The target is a glutathione-specific gamma-glutamylcyclotransferase from Mamiellales, an enzyme that breaks down glutathione. Its binding site combines a loop and adjoining strand, which offer backbone hydrogen bonds, with helices bearing nonpolar side chains.

Target sequence: MDDTSTSTTTRTPRDHEAGMMPRAPLSTSDDEALWVFGYGSIVWRVGFEYEEATAPVCARGFRRRFYQGSTDHRGTTEFPGRTATLERCDDGEVCWGAAYKVSAANRAEVLEYLEVREKQYDERIEMDLYDVDDASASPVISNAVTYIATPAEINLNWLGNADDLAEQIAKARGPSGENSEYLYNLCAALRGMDIEDDDLYALEARVRMLRGD

Starting binder, a nanobody (VHH): QVQLVESGGGLVQPGGSLRLSCAASGFDLRSFAMNWVRQPPGKGLEWVSGIGGAVGFTTYADSVEGRFTIIRDNDKKMVYLQMTSLKTEDTAVYYCAKDKYGNFGDSYEESSFDSEGQGTQVTVSS

In silico complex, binder last:
Amino acid sequence: MDDTSTSTTTRTPRDHEAGMMPRAPLSTSDDEALWVFGYGSIVWRVGFEYEEATAPVCARGFRRRFYQGSTDHRGTTEFPGRTATLERCDDGEVCWGAAYKVSAANRAEVLEYLEVREKQYDERIEMDLYDVDDASASPVISNAVTYIATPAEINLNWLGNADDLAEQIAKARGPSGENSEYLYNLCAALRGMDIEDDDLYALEARVRMLRGD
Amino acid sequence: QVQLVESGGGLVQPGGSLRLSCAASGFDLRSFAMNWVRQPPGKGLEWVSGIGGAVGFTTYADSVEGRFTIIRDNDKKMVYLQMTSLKTEDTAVYYCAKDKYGNFGDSYEESSFDSEGQGTQVTVSS
Repeated sequence: MDDTSTSTTTRTPRDHEAGMMPRAPLSTSDDEALWVFGYGSIVWRVGFEYEEATAPVCARGFRRRFYQGSTDHRGTTEFPGRTATLERCDDGEVCWGAAYKVSAANRAEVLEYLEVREKQYDERIEMDLYDVDDASASPVISNAVTYIATPAEINLNWLGNADDLAEQIAKARGPSGENSEYLYNLCAALRGMDIEDDDLYALEARVRMLRGD
Repeated sequence: QVQLVESGGGLVQPGGSLRLSCAASGFDLRSFAMNWVRQPPGKGLEWVSGIGGAVGFTTYADSVEGRFTIIRDNDKKMVYLQMTSLKTEDTAVYYCAKDKYGNFGDSYEESSFDSEGQGTQVTVSS
């Protein structure tokens, strides 16, 4: 038996309850429809009622990174998984994903659902979304909402980059299933949109090799 | 109103092929995940395949992967299930279903469907 995850110590400080993260007020009013940007699991596992979807769309000035620890979905406190976040950048890079329009009537319920689902993510932010990677283009969606994880001290689940990142994804599992399933589904969704993401697909290939998938 | 109308079922020998069609109206097909589910004789519903809404991602039950292909034509407002290498175990009424939460594949739940058609019968027998 080669179970490297034999620790019985819980990582209680890394478990957050919904509502523990401060949220800035949104720019849109409570009686307006709301766009939600998915760059991780929301791309293929939406989980809330919406009236319209648009893909592919991208957020300008962000990179997708697997730097956020997951103790409540794709891992446990004993062995955290890794889920996606957006890393801010200045070099004109974009992060591709999908956007989902929530009706004004469902807005409050969907925001409450997302606070529970994204309780370990320390920032809720707004952004413009584009349908082309072109600095001169106008956004197709304004004030879209998404959740990101940052290295801020309040985020007890920030793992950052690591030499064993692929190995961690290959082994971790939690209530939502295997961490590798998260990565594989994200990659399949991006390929379905004809998105090139060499770094992500290289990570997928590495994880598949480690698991024998 | 959302309407889904399945067609294309029939009697076929094992190893044969059929293509099921689902005409969709009353909603923006591009925005929502669509699924094929089936009900074998005397059994409950069984998920077969799904295709994501705005995302072209497709998923298949293990029992049909490699033999069935789900296809969506947004311009014609059609969803298809291309079936090949049919087995007697594939005998069922096949339904096209819209998921109100955009879920498909391993997150399938019967209660999340908000519409499905009347079904089309596929019979695979010697």

Residues are numbered sequentially along each chain, not by an antibody scheme. None of these binders has been made or tested, so all structures and outcomes are predictions. Each trial edits the reference, the best design so far.

Problem: What does G56N do to the starting nanobody?

Solution: It ranks better and becomes the reference. Binder Asn56, like the glycine before it, only grazes target Gly192, so its own contact does not explain the gain. Elsewhere, binder Phe104 settles against target Trp44, while binder Ala54 leaves target Ala55.

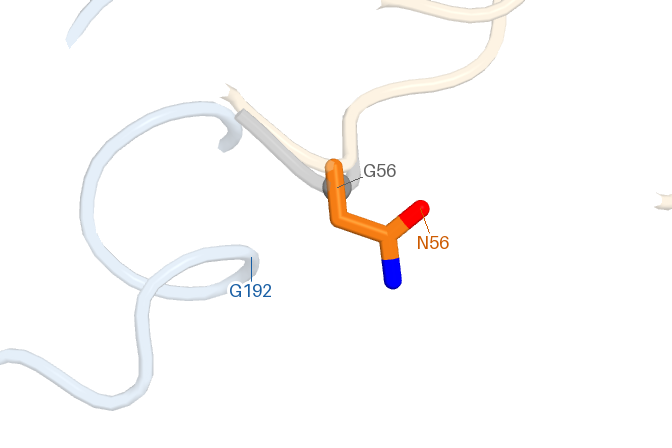
G56N beside target Gly192, with the old side chain gray, the new one orange and target residues blue, as in all close-ups. The close-ups each come from a single predicted structure, whose polar contacts are dashed; some don't hold up in repeat predictions, and the text doesn't count them.

Problem: How does S31N+Y101V fare?

Solution: The pair is predicted to be tolerated, without a gain, so the reference stays. Binder Asn31 keeps serine's hydrogen bonds to target Tyr50 and Ala53. Binder Val101 keeps tyrosine's backbone bond to target Gly47 and its packing along Gly47, Phe48 and Glu49, suggesting that these contacts do not require a ring.

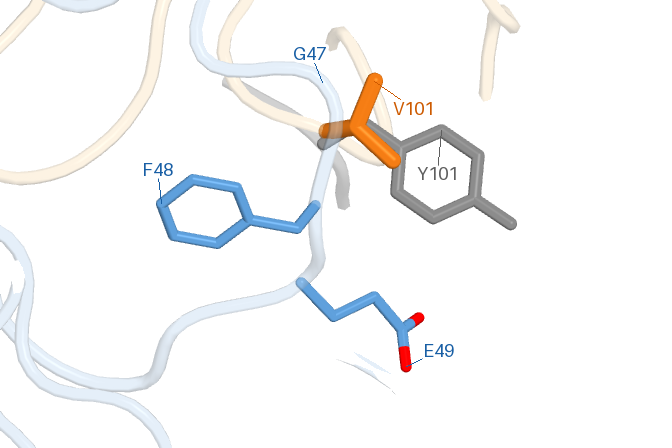
Y101V with target Gly47, Phe48 and Glu49.

Problem: What follows from S31D+F104Y?

Solution: The variant underperforms in silico. Binder Asp31 loses serine's packing against target Glu52 and its hydrogen bond to the Ala53 backbone, perhaps because this acidic stretch repels a carboxylate. Binder Tyr104 only skims target Trp44, where phenylalanine packs. Either edit could be responsible.

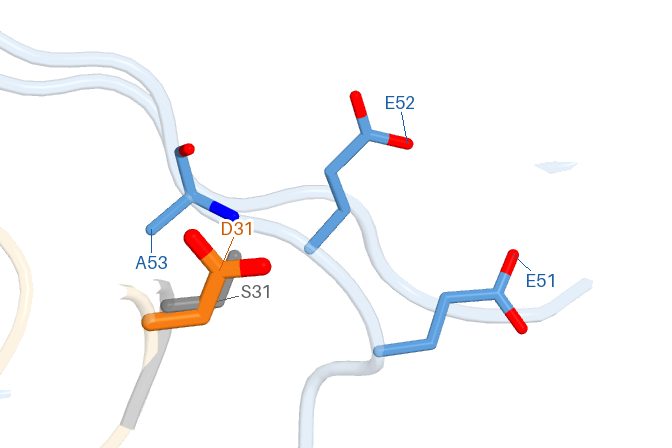
S31D with target Glu51, Glu52 and Ala53.

Problem: Where does V55K+G102M rank?

Solution: It ranks far worse, with no reliable binding arrangement. In the reference, binder Val55 rests against target Val43, Ala189 and Met193, a nonpolar patch likely to disfavor lysine's charge. Binder Gly102 lies near target Trp44, Val46 and Tyr50, where methionine may not fit.

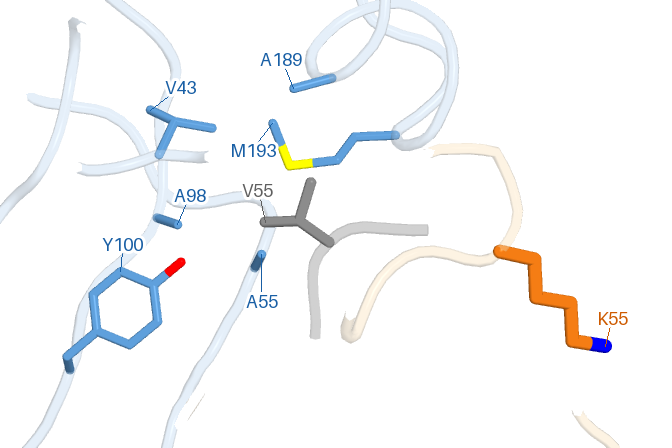
V55K overlaid on the reference pose, with target Val43, Ala189 and Met193.

Problem: What is the effect of D106E+S107D?

Solution: The modelled interface improves, and both edits are carried forward. The salt bridge to target Arg45 passes from binder Asp106 to Asp107, which also packs against that arginine, whereas Ser107 has no lasting contact. This better-seated charge may outweigh binder Glu106 approaching the like-charged target Glu181 and binder Phe104 loosening from target Trp44.

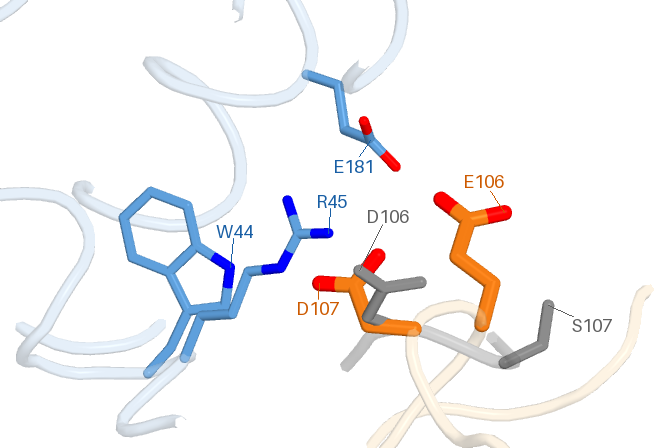
D106E+S107D with target Trp44, Arg45 and Glu181.

Problem: What happens with the reversal N56G?

Solution: The result is a poorer predicted binder, so Asn56 stays. Glycine gives up the faint contact with target Gly192. Binder Phe57 gains packing against target Asn185, while binder Ala54 loses it with target Thr54. Asparagine is thus preferred in two backgrounds, possibly because it makes the binder loop less flexible.

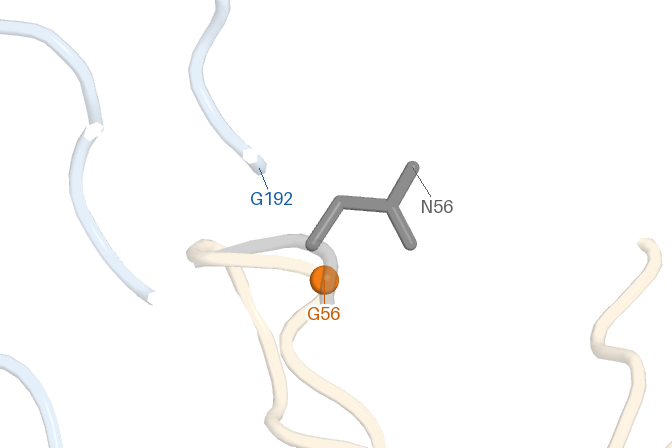
N56G beside target Gly192.

Problem: How does A33F+N103W compare with the reference?

Solution: It ranks worse, and the nanobody docks differently. Binder position 33 trades a light touch on target Tyr50 for packing against Arg45. Binder Trp103 merely brushes target Arg45 and Tyr113, as asparagine does Arg45 and Gly47. The added bulk may force the shift.

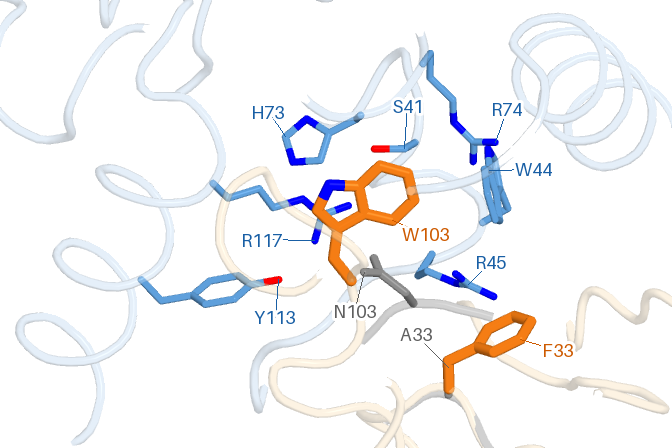
A33F+N103W with target Trp44, Arg45 and Tyr113, the reference binder overlaid on the variant's pose.

Problem: What comes of S31R+F32L?

Solution: The pair is predicted to be severely damaging, and the binder cannot be placed with confidence. In the reference, binder Ser31 hydrogen-bonds to target Tyr50 and Ala53, and binder Phe32 lies against target Tyr50 and Glu51. Arginine may be too long for serine's niche, though leucine could share the blame.

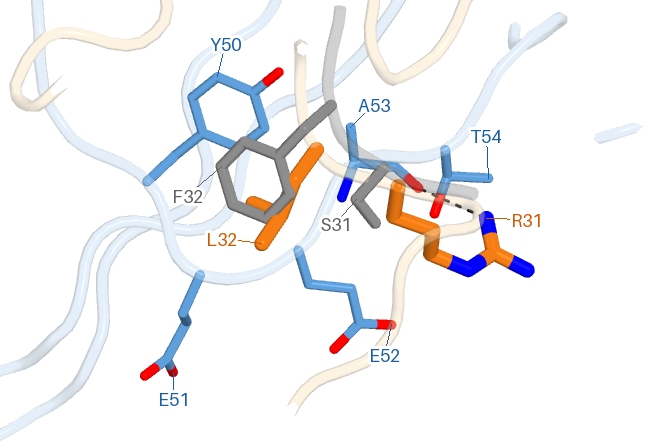
S31R+F32L with target Tyr50 through Thr54.

Problem: And G102R+F104Y?

Solution: This variant ranks far worse and yields no dependable pose. Binder Gly102 and Phe104 make only glancing contacts in the reference, both including target Trp44, so there is little packing to lose. Crowding at position 102 would fit both the arginine and methionine results, but neither edit is tried alone.

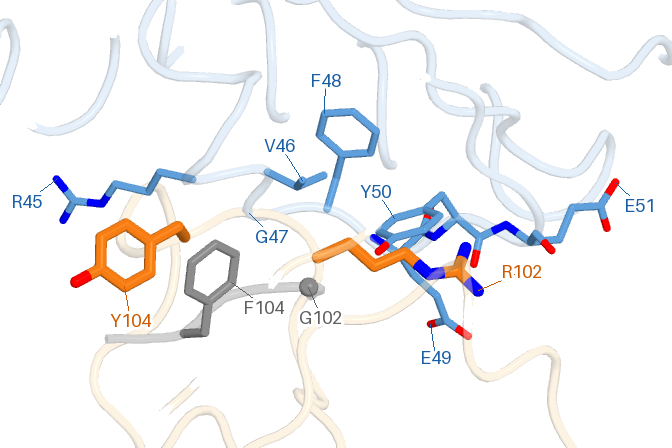
G102R+F104Y overlaid on the reference pose, with target Arg45 through Glu51.

Problem: What does F32Q+V55I bring?

Solution: It outperforms the reference in silico and replaces it. Binder Gln32 holds target Tyr50 but releases Glu51, and binder Ile55 keeps only target Met193 of valine's partners. Binder Phe57 and Phe104 gain packing against target Asn185 and Trp44 respectively, while binder Asp107 loses its packing against target Arg45. These mixed changes do not clearly explain the gain.

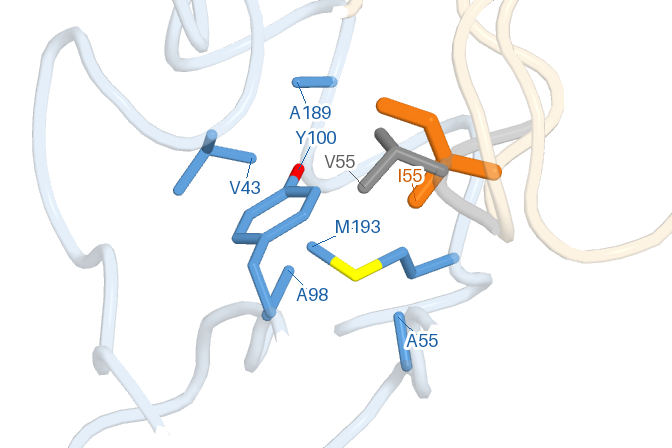
V55I with target Val43, Ala189 and Met193.

Problem: How does the design respond to G53D?

Solution: It becomes a much poorer predicted binder, with no trustworthy pose. Binder Gly53 sits at the edge of contact with target Tyr50 in the reference. Aspartate may bring bulk and charge where there is no room, or disturb a backbone shape that glycine permits.

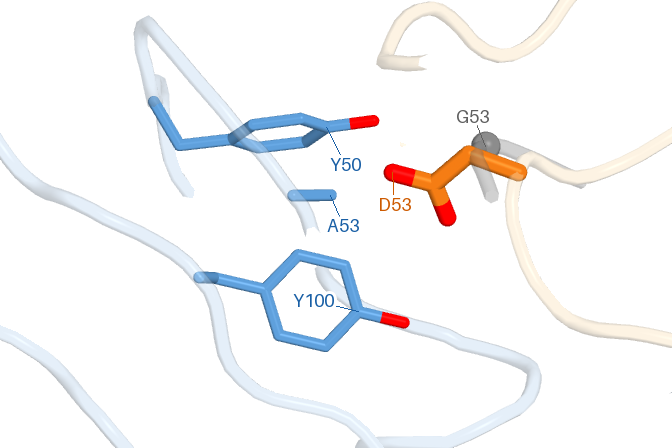
G53D overlaid on the reference pose, with target Tyr50, Ala53 and Tyr100.

Problem: What about Q32A+F104V?

Solution: The pair is predicted to be advantageous and gives the new reference. Both smaller side chains give up packing: binder Ala32 only grazes target Tyr50, as binder Val104 does target Trp44. Meanwhile binder Asn56 closes against target Gly192. Trimming may let the nanobody seat better, though neither edit can be credited separately.

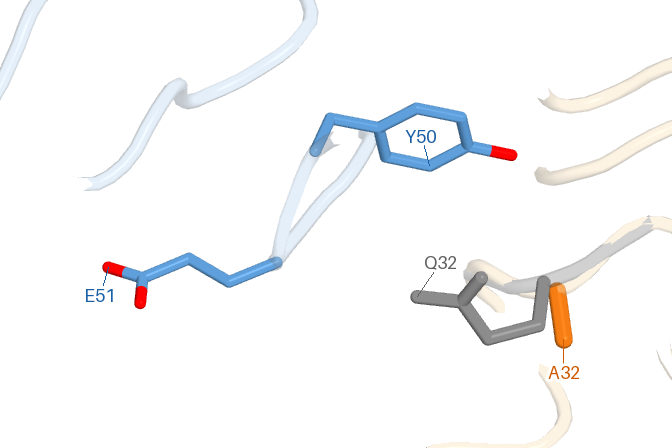
Q32A with target Tyr50 and Glu51.

Problem: What results from A54I+Y101L?

Solution: The modelled interface deteriorates sharply. Binder Leu101 preserves tyrosine's contacts with target Gly47 through Glu49. Binder Ile54 keeps target Ala53 but swaps Thr54 for Ala55, and binder Ser31 loses its packing against target Glu52 and Ala53 and its hydrogen bond to the latter. The larger isoleucine may wedge the binder away from this strand.

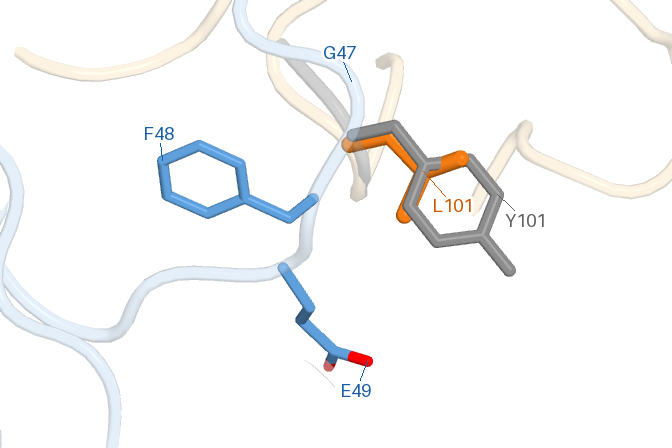
Y101L with target Gly47, Phe48 and Glu49.

Problem: How does F57L+Y101N perform?

Solution: It underperforms in silico. Binder Leu57 still meets target Trp44, Ala188 and Ala189 but, unlike phenylalanine, misses Asn185. Binder Asn101 retains its contacts with target Gly47 and Phe48, while exchanging packing against Glu49 for a hydrogen bond to its backbone. Reduced coverage at either position could be the cost.

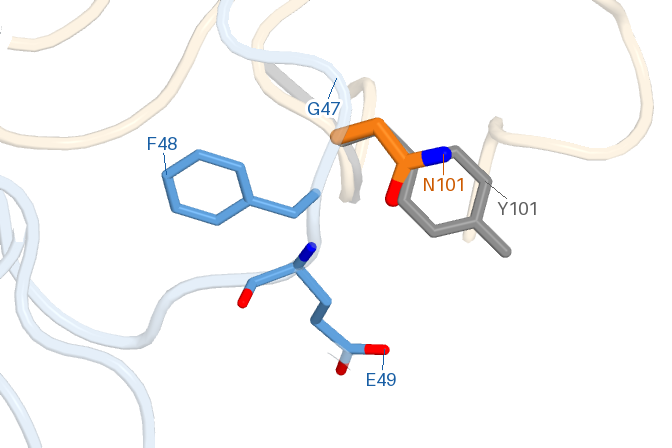
Y101N with target Gly47, Phe48 and Glu49.

Problem: Where does S31N+A33L stand?

Solution: It ranks far worse, and no convincing complex emerges. Binder Asn31 preserves serine's hydrogen bonds in the earlier S31N+Y101V trial, so suspicion falls on Leu33. Binder Ala33 lightly touches target Tyr50, and limited room there would fit the phenylalanine result too.

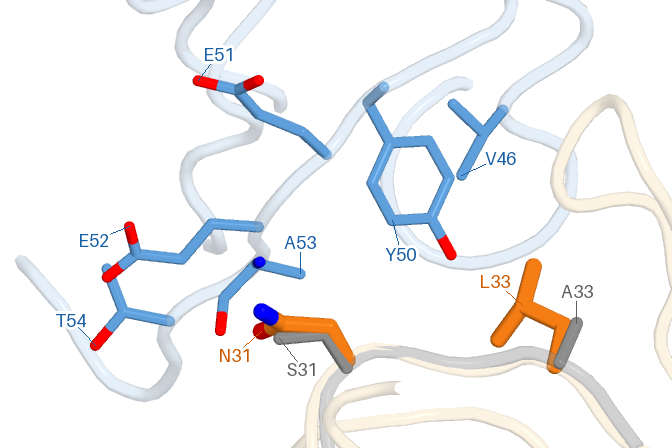
S31N+A33L overlaid on the reference pose, with target Val46 and Tyr50 through Thr54.

Problem: What does A32L+N56Y do?

Solution: It is predicted to be highly damaging, leaving the pose uncertain. In the reference, binder Asn56 packs against target Gly192 and shares a backbone hydrogen bond with it, a close approach that tyrosine might obstruct. Binder Ala32 only skims target Tyr50, but both variants with leucine there fare badly, so either edit may matter.

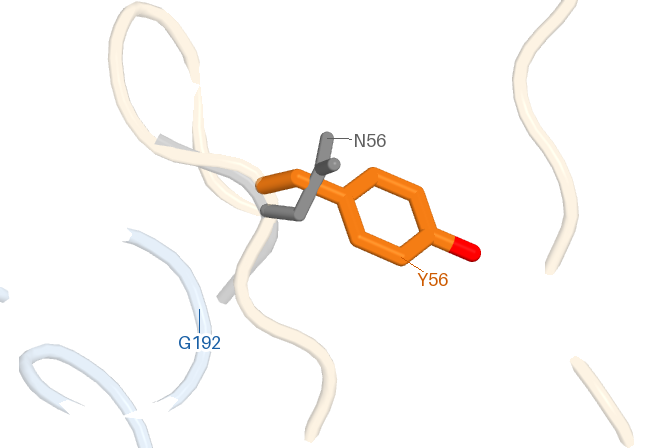
N56Y beside target Gly192.

Problem: How does S31M+D107N turn out?

Solution: It is a far poorer predicted binder. Binder Met31 keeps target Tyr50 and Glu52 but loses both the packing and the hydrogen bond with Ala53. Neutral binder Asn107 replaces the salt bridge with hydrogen bonds to target Arg45, Ser176 and Glu181, and binder Asn103 adds others to target Val46 and Gly47. However, binder Glu106 nears acidic target Glu181, binder Ala54 leaves target Thr54, and binder Asn56 loses its bond to target Gly192. The new hydrogen bonds apparently cannot make up the difference.

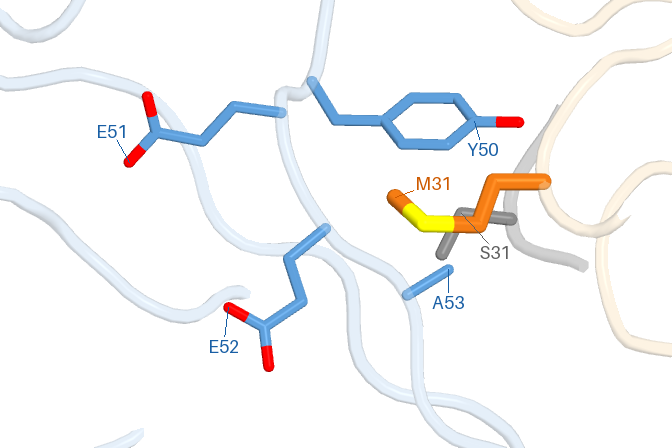
S31M with target Tyr50 through Ala53.

The best design overall comes from the Q32A+F104V trial. It carries F32A+V55I+G56N+F104V+D106E+S107D relative to the start, ranks far better, and has a confidently predicted interface.

Final sequence: QVQLVESGGGLVQPGGSLRLSCAASGFDLRSAAMNWVRQPPGKGLEWVSGIGGAINFTTYADSVEGRFTIIRDNDKKMVYLQMTSLKTEDTAVYYCAKDKYGNVGEDYEESSFDSEGQGTQVTVSS

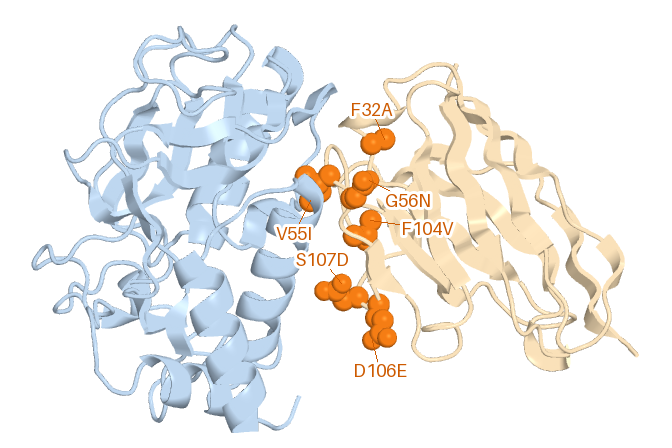
The final complex, with the target pale blue, the binder pale orange and side chains that differ from the start as orange spheres.

Along the target's loop and strand, the predictions favor a small, neutral polar residue at binder position 31, where serine hydrogen-bonds to target Tyr50 and Ala53. Compact binder Ala54 rests on target Ala53 and Thr54, and binder Lys100 on target Glu49. Binder Tyr101 covers target Gly47 through Glu49, with a backbone bond that survives every replacement tried.

On the helices, they favor nonpolar side chains: binder Ile55 meets target Val43, Ala189 and Met193 in the final model, and aromatic binder Phe57 meets target Trp44, Asn185, Ala188 and Ala189. They also favor binder Asn56 against target Gly192, and an acid at binder position 107 paired with target Arg45.

Binder positions 32, 33, 53 and 102 are small in the best design. The predictions argue against aspartate at 53 and, less certainly because the edits come in pairs, against leucine at 32, bulk at 33, 54, 56 or 102, lysine at 55, and long or charged side chains at 31.